# Editing a helical minibinder against a Planctomycetia lipoprotein

The target, a lipoprotein from Planctomycetia or possibly one domain of it: MKVRRIVRSSWAVALVAAAWGAAGCGDAAPSPTDPAASRVHLAAALDAWKAGGAQADLSAKSPPVQVLDRDWQKGTKVTDYRIEGEGQPLGAGVQWPVELTLVNEKGKSAKKRVVYVVNDGDVVSIARQDVDF

The starting binder, 65 residues long: SKEEIREILYKILNSLRKAMAFIQHLLKEFGGEMSPRMQRDLRRLAGQVQRNINMTLRLFRELDQ

Here is the predicted structure of the unmutated complex.
């Protein structure tokens, strides 16, 4: 119900048009993220989660690390992870399949396969690619 | 609420990354069937999508301040 009302908003249409207009002229391609460096960033973030750190603690690093993971944000714990493969480019970022071992509030563990996309830059971003419409 | 905004931003981010994946797929699987101009325009479109991804990530950081 709320989603349909948001889609109908004329302000949302204006924002999209402005973003396209501002972003579109004469641009150089963004610099690609190095896969080896991206894997190191990802492993460090997952190690911090495994150690019981808060997602927000990573923003104090140099460079700052922005993590976008709903399980971590809502307090789910990770006890293990396995970063798989060699990393696959996606735009300027690198995709990494990861198998997480997550522990729920009842102490029950489950394995979950997810994909992280890592973008290097002034802020390193590490974001889950697992939300469907 | 902040949570509702965050959920919509997640949807925007994932949609942009799906668009990027489709553009890359077009170039990889069908690039040889395309004119050089069409290939260049698709690479430019990918660049624009990447900038929108970067802007969306900045919106997450602004929300979390």
């Amino acid at each position: 119900m709320k989603v349909r009302r948001i889609v109908r908003s004329s302000w949302a249409v204006a924002l999209v048009a402005a973003a396209w207009g501002a972003a579109g002229c004469g641009d150089a391609a963004p610099s690609p993220t190095d896969p080896a460096a991206s894997r190191v960033h990802l492993a460090a973030a997952l190690d911090a989660w495994k150690a019981g750190g808060a997602q927000a603690d990573l923003s104090a690093k140099s460079p700052p690390v922005q993590v976008l993971d709903r399980d971590w944000q809502k307090g789910t714990k990770v006890t293990d992870y396995r970063i798989e493969g060699e990393g696959q480019p996606l735009g300027a970022g690198v995709q990494w399949p990861v198998e997480l071992t997550l522990v729920n509030e009842k102490g029950k563990s489950a394995k979950k396969r997810v994909v992280y996309v890592v973008n290097d830059g002034d802020v390193v971003s590490i974001a889950r690619q697992d939300v469907d419409f | 609420s902040k949570e509702e905004i965050r959920e919509i931003l997640y949807k925007i981010l994932n949609s942009l990354r799906k668009a990027m994946a489709f553009i890359q797929h077009l170039l990889k699987e069908f690039g040889g069937e395309m004119s050089p101009r069409m290939q260049r325009d698709l690479r430019r479109l990918a660049g624009q999508v990447q900038r929108n991804i970067n802007m969306t990530l900045r919106l997450f950081r602004e929300l979390d301040q």

The binder lays two helices across the target's strands and loops. Helix 1 runs from the target's Gln73 and Arg70 to its Leu90 and Gly91, while helix 2 runs from the target's Pro30 and Ala92 to its Gln66 and Leu68. Every structure and every effect on binding here is computed by a model, not measured. Each step edits the best design so far and is compared with it.

## The target's Leu90 and Pro30 region

Does Glu4Asp + Met20Phe make the binder bind the target better? In helix 1, Glu4 has no steady partner, while Met20 rests against the target's Leu90 and Gly91. No, predicted binding is far worse, and the model cannot place the binder with confidence. A rigid ring may fit poorly where flexible methionine lay, though neither edit is tested alone.

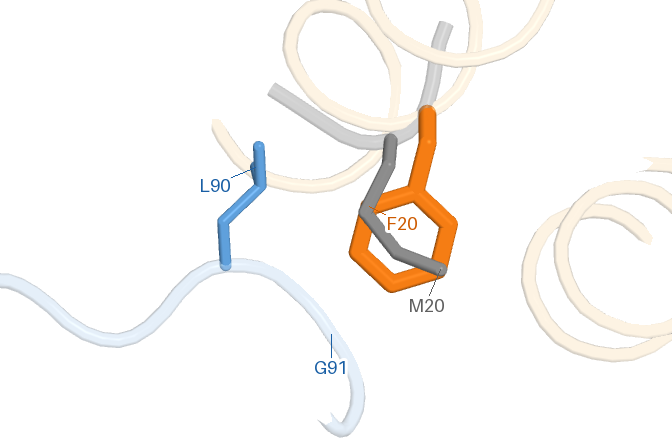
Met20Phe beside the target's Leu90 and Gly91, with the old side chain gray, the new one orange and target residues blue. These views use one predicted model apiece and draw its polar contacts as dashes; a bond that most other predictions lack is treated as absent in the text.

Which direction does affinity move with Gln50Tyr + Arg51His? In helix 2, Gln50 touches the target's Pro30 and Ala92 and hydrogen-bonds to the Ala92 backbone; Arg51 bonds to the backbone of the target's Ala28. Sharply downward, by prediction, with no reliable pose. The two rings may be unable to reproduce those backbone bonds.

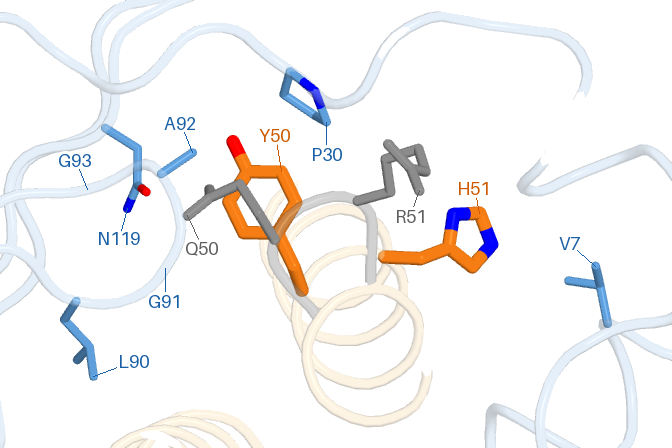
Gln50Tyr + Arg51His near the target's Pro30, Gly91 and Ala92.

Could Met20Leu + Arg61Thr weaken the interaction? Met20 lies on the target's Leu90 and Gly91, and Arg61, late in helix 2, bonds to the target's Gln66 and leans on its Val123. Yes, the model expects it to weaken greatly and finds no convincing arrangement. Both replacements are shorter and branched, so lost reach is a plausible cause.

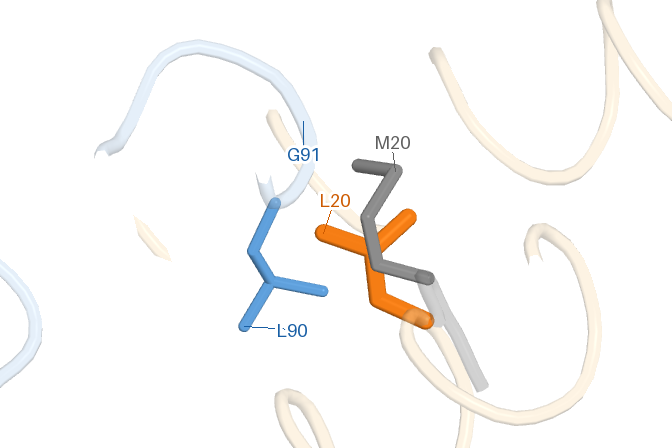
Met20Leu with the target's Leu90 and Gly91.

Does Arg17Leu + Gln50Glu improve binding? Arg17, midway along helix 1, lies across the target's Leu90 and Val117 and bonds to its Asn119; Gln50 holds the target's Ala92 backbone. Yes, predicted binding goes up, and both edits are carried forward.

Leu17 gives up the hydrogen bond but keeps both hydrophobic partners, and Glu50 keeps glutamine's contacts. The pose shifts, and the binder's Asn14 gains a bond to the backbone of the target's Asp130. A nonpolar side chain may suit the leucine and valine patch better than a charged one, but the credit belongs to the pair.

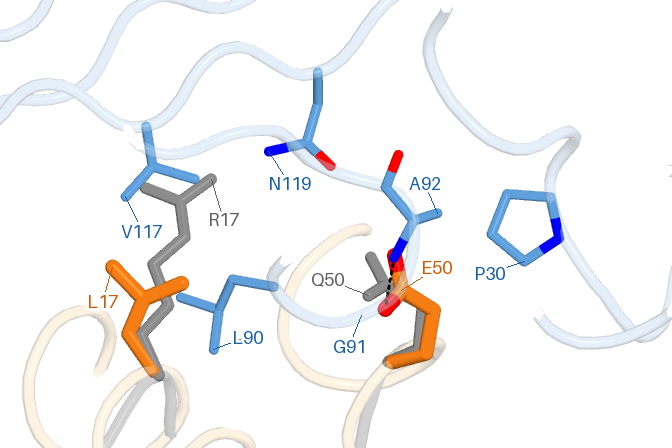
Arg17Leu + Gln50Glu among the target's Leu90, Val117, Pro30 and Ala92, with the old binder laid onto the new pose.

## The target's strands

Which way does affinity move with Ala21Arg? Ala21, in helix 1, only grazes the target's Leu90. Nowhere; the prediction stays about level, so alanine remains. Arginine reaches the target's Gln95 and Gln129 with hydrogen bonds and touches its Phe133, but the binder's Arg6 loses its bond to the target's Gln73. The gains and the loss may cancel.

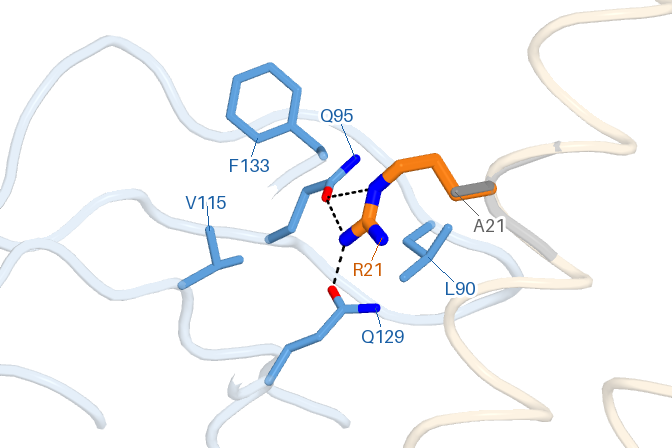
Ala21Arg near the target's Gln95, Gln129 and Phe133, with the old binder laid onto the new pose.

Could Leu17Lys + Leu57Ala weaken the interaction? Leu17 covers the target's Leu90 and Val117. Leu57, in helix 2, sits against the target's Ser125 and bonds through its own backbone to the target's Gln66. Yes, it is predicted to be far weaker, with no dependable pose. Both helices lose a leucine at once, which probably removes too much nonpolar contact.

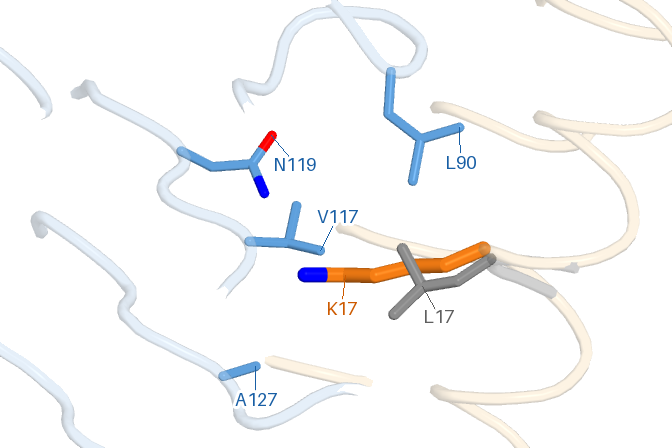
Leu17Lys by the target's Leu90 and Val117, with the variant laid onto the earlier design's pose.

Does Leu57His + Arg61Glu make a better binder? Both old residues bond to the target's Gln66, with Leu57 also touching its Ser125 and Arg61 its Val123. No, modelled binding is much worse. His57 meets the target's Asn119 and bonds to its Ser125, while Glu61 keeps only the Val123 contact. Both Gln66 bonds vanish, the pose shifts, and the binder's Arg6 leaves the target's Gln73. One new bond apparently cannot replace those anchors.

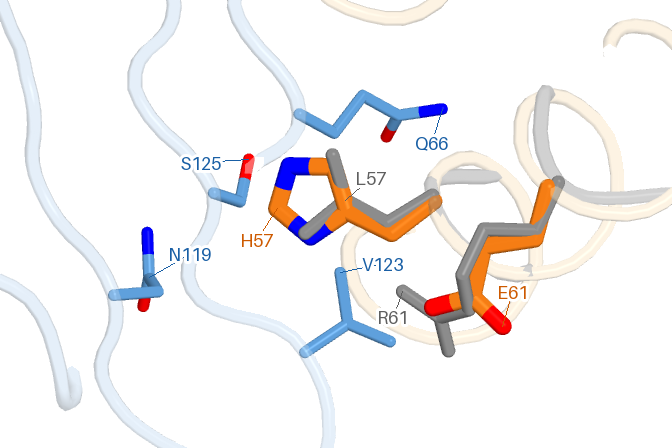
Leu57His + Arg61Glu with the target's Gln66, Asn119, Val123 and Ser125, the old binder laid onto the new pose.

Where does Gln24Trp take the affinity? Gln24, in helix 1, touches the target's Leu90 and bonds to the backbone of its Pro89 and Gly91. Downward, in the prediction. Tryptophan lies on Leu90 and Gly91 without those bonds, while the binder's Leu17 loses the target's Leu90 and its Met20 loses Gly91. The bulky ring seems to displace its neighbours' packing.

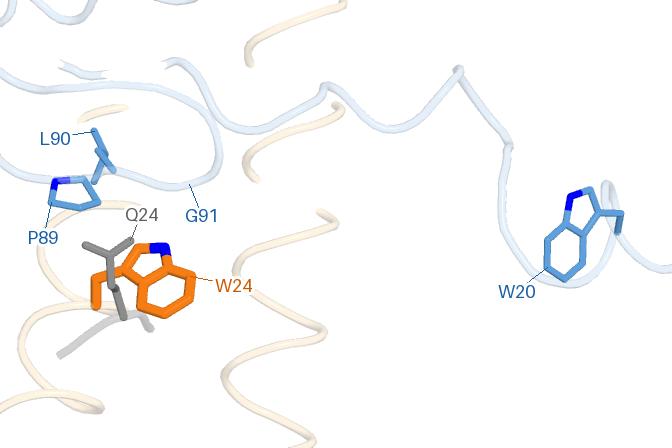
Gln24Trp near the target's Pro89, Leu90 and Gly91.

Could Asn54His weaken the interaction? Asn54, in helix 2, makes only glancing contact with the target's Pro30. Unlikely; it is predicted to strengthen it, and His54 is kept. The ring settles against the target's Pro30 and Asn119 and hydrogen-bonds to the latter, while the binder's Lys18 picks up the target's Phe133. Histidine probably fills a space that asparagine left open while still offering a polar partner.

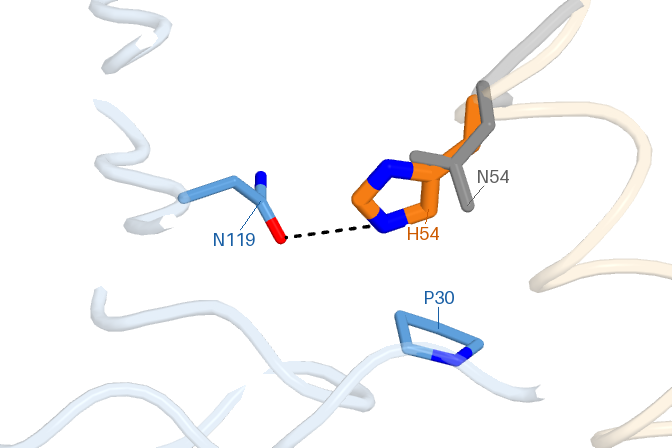
Asn54His with the target's Pro30 and Asn119.

## The target's C-terminal loop and the end of helix 2

Does Asn14Asp tighten binding? Asn14, in helix 1, nestles against the target's Gln129, Asp130 and Phe133 and bonds to the Asp130 backbone. No, the computed binding is worse. Aspartate keeps a backbone bond, but the packing goes and the pose shifts. A negative charge so near the target's Asp130 is probably unwelcome.

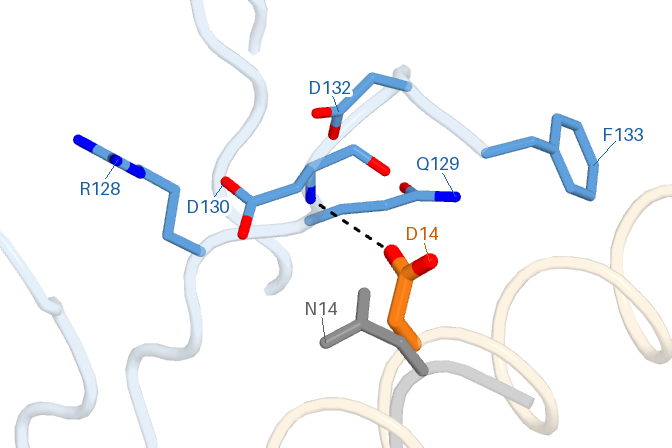
Asn14Asp beside the target's Gln129, Asp130 and Phe133.

Which direction does affinity move with Glu7Asp + Asn14Asp? Glu7, early in helix 1, forms a salt bridge with the target's Arg70, and Asn14 holds the loop around the target's Asp130. Downward, the model predicts. Asp7 preserves the bridge, but Asp14 hardly reaches the loop. Since Asn14Asp also loses ground alone, it is the likelier cause.

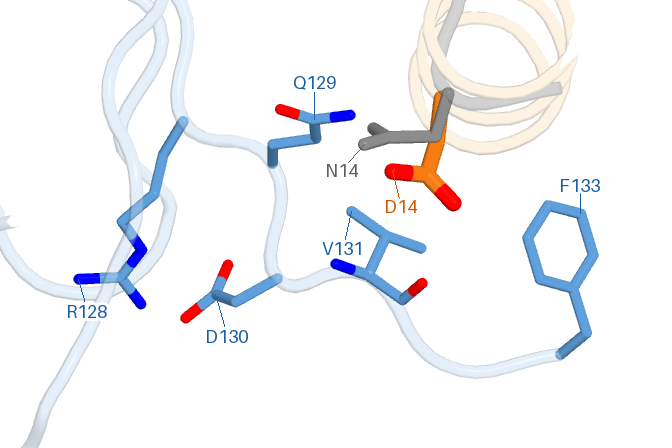
Asn14Asp near the target's Arg128, Gln129, Asp130 and Phe133.

Could Leu57Arg + Phe60Lys loosen the complex? Leu57 contacts the target's Ser125 and Gln66, and Phe60, one helical turn along, covers the target's Leu68. Yes, predicted binding falls steeply and the binder's placement becomes uncertain. Two charged side chains are presumably poor substitutes for this hydrophobic surface.

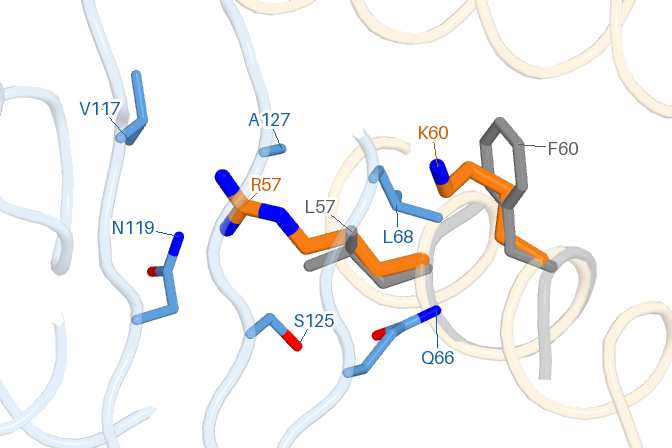
Leu57Arg + Phe60Lys near the target's Gln66, Leu68 and Ser125, with the variant laid onto the earlier design's pose.

Does Ala21Arg help now that His54 is present? Ala21 still scarcely meets the target's Leu90. No, predicted binding stays about the same, and the edit is not kept. This time arginine bonds only to the target's Gln129. Such a bond may do little more than replace one with water.

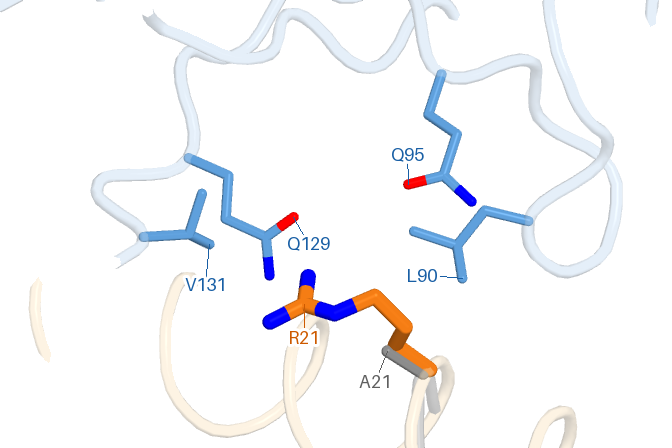
Ala21Arg near the target's Leu90 and Gln129, with the old binder laid onto the new pose.

Which way does affinity go with Lys18Tyr + Gln24Met? In helix 1, Lys18 touches the target's Phe133, while Gln24 bonds to the target's backbone on either side of Leu90. Upward, by prediction, and both edits join the best design so far.

Tyr18 spreads over the target's Gln129, Asp130 and Phe133 and bonds to the Asp130 backbone. Met24 trades glutamine's bonds for packing against the target's Pro89 and Leu90. As the pose shifts, the binder's Tyr10 leaves the target's Leu68 and bonds to Asp130, and the binder's Lys11 and Ile12 meet the target's Phe133 and Trp20, respectively. The tyrosine's broad face may steady the loop, and methionine may fit where tryptophan was too bulky, but their shares cannot be separated.

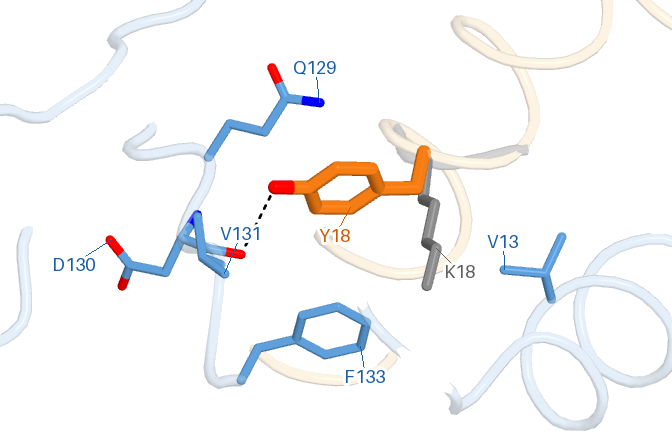
Lys18Tyr against the target's Gln129, Asp130 and Phe133, with the old binder laid onto the new pose.

Could Tyr18Lys + Phe22Asp weaken the interaction? Tyr18 holds the target's C-terminal loop, whereas Phe22, one turn along, has no lasting target contact. Yes, it is expected to weaken it greatly. Neither new residue finds a steady partner, the pose shifts, and the binder's Tyr10 returns from the target's Asp130 to its Leu68. That fits a role for Tyr18, although Asp22 may also contribute.

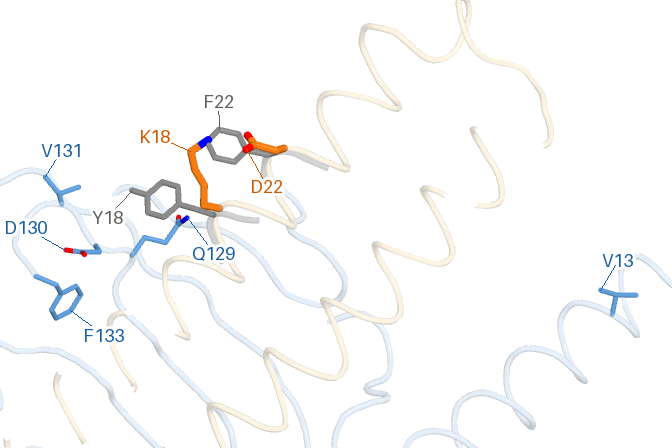
Tyr18Lys + Phe22Asp near the target's Gln129, Asp130 and Phe133.

## The target's helices and the edges of the site

Does Glu7Asp + Phe22Asp improve binding? Glu7 pairs with the target's Arg70, and Phe22 has no regular partner. No, the predicted binding is far worse. Asp7 now only brushes Arg70, and Asp22 finds no steady contact. In the shifted pose, the binder's Ile12 loses the target's Trp20, and its Asn14 loses a bond to the target's Arg128 backbone. Asp7 kept the bridge earlier, so Asp22, a poor helix former, may be part of the trouble.

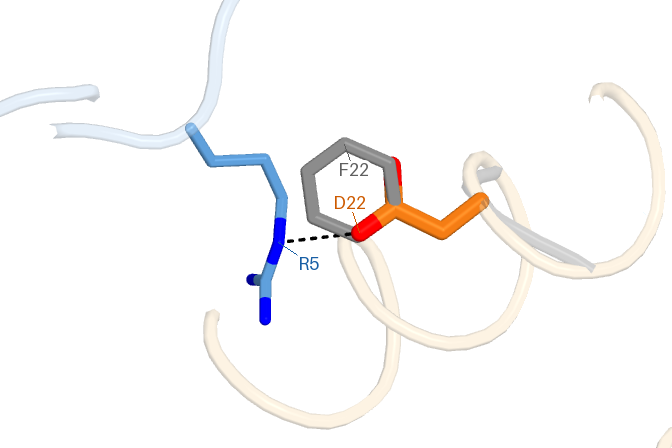
Phe22Asp and the target's Arg5, with the old binder laid onto the new pose.

Which direction does affinity take with Leu17Tyr + Met55Ser? Leu17 now touches the target's Leu90, Val117 and Gln129, and Met55, in helix 2, lies against the target's Trp20 and Ala23. Downward, according to the model. Tyr17 keeps leucine's partners and adds a bond to the target's Asn119, but Ser55 loses Trp20 and only skims the target's Ala23 and Gly24. The binder's Lys11 and Asn14 also shed contacts. Lost packing at position 55 is a plausible cause, though tyrosine could share the blame.

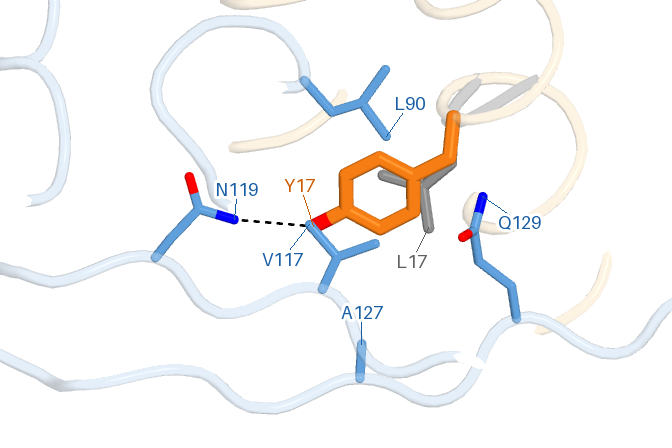
Leu17Tyr among the target's Leu90, Val117, Asn119 and Gln129, with the old binder laid onto the new pose.

Could Phe22Asp + Arg58Gln weaken the interaction? Phe22 stays clear of the target, while Arg58, in helix 2, forms a salt bridge with the target's Asp27. Yes, the prediction is weaker. Asp22 gains a bridge to the target's Arg4, but Gln58 has no steady partner. The pose shifts, parting the binder's Ile12 and Leu16 from the target's Trp20 and Val16. The new bridge apparently does not repay these losses.

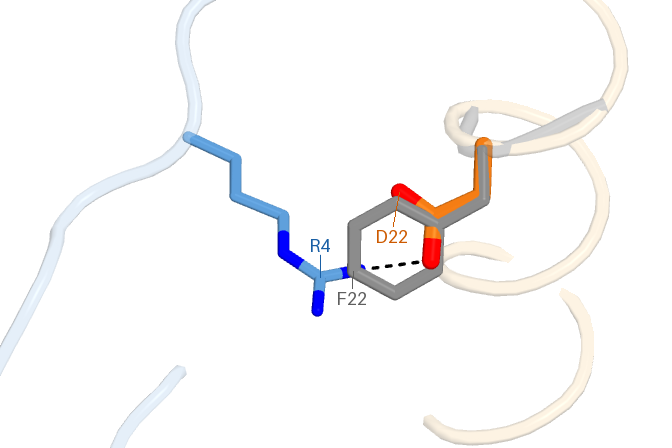
Phe22Asp and the target's Arg4, with the old binder laid onto the new pose.

Does Arg6Phe make the binder bind better? Arg6, early in helix 1, lies along the target's Gln73 and hydrogen-bonds to it. No, binding is predicted to be far worse. Phenylalanine still touches Gln73 but cannot form that bond. The binder's Tyr10 and Tyr18 gain contacts, while its Lys11 and Ile12 lose the target's Phe133 and Trp20. The bond alone does not explain so large a drop, since Ala21Arg once lost it with little effect; the wider repacking may matter.

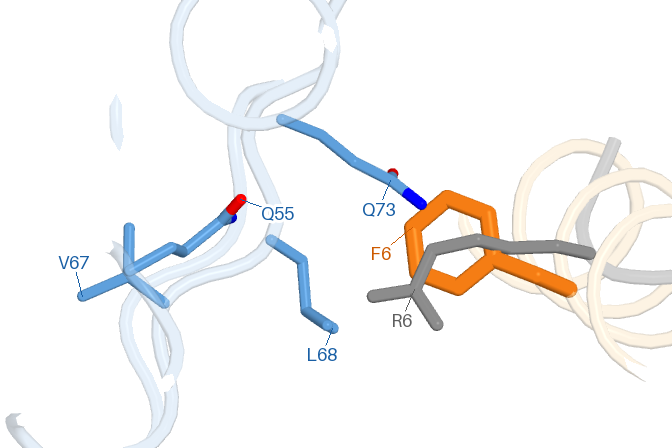
Arg6Phe near the target's Leu68 and Gln73.

## The whole interface

The best design overall carries Arg17Leu + Lys18Tyr + Gln24Met + Gln50Glu + Asn54His. It is predicted to bind far better than the starting design, with a confidently modelled interface.

Its sequence: SKEEIREILYKILNSLLYAMAFIMHLLKEFGGEMSPRMQRDLRRLAGQVERNIHMTLRLFRELDQ

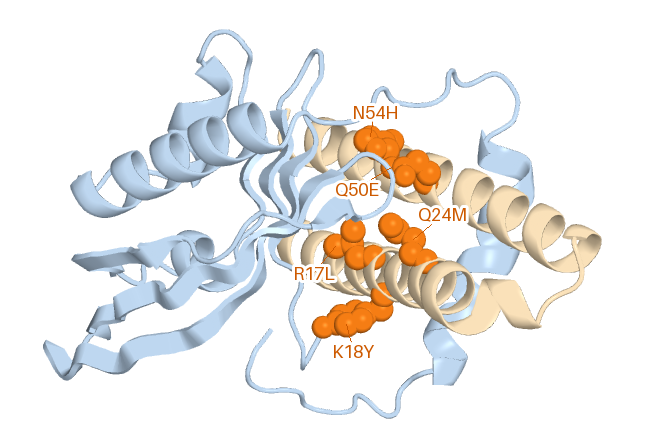
The final complex, with the target pale blue, the binder pale orange and side chains that differ from the start as orange spheres.

So what does this target want from a binder? On helix 1, the predictions favor moderately sized nonpolar side chains, Leu17, Met20 and Met24, around the target's Leu90. For the target's loop from Gln129 to Phe133, they favor a neutral amide at position 14 and tyrosine at 18, supported by Tyr10. Arg6 and Glu7 supply long polar side chains for the target's Gln73 and Arg70.

On helix 2, they favor Glu50 at the target's Ala92 backbone and a polar ring, His54, between its Pro30 and Asn119. Hydrophobic Met55, Leu57 and Phe60 cover the target's Trp20, Ser125 and Leu68, while Arg58 and Arg61 reach its Asp27 and Gln66.

The clearest things to avoid, each tested alone, are phenylalanine at binder position 6, aspartate at 14 and tryptophan at 24. Paired edits also argue, less directly, against aspartate at 22 and against replacing Met20, Leu57 or Arg61. Arginine at 21 adds hydrogen bonds but no predicted gain.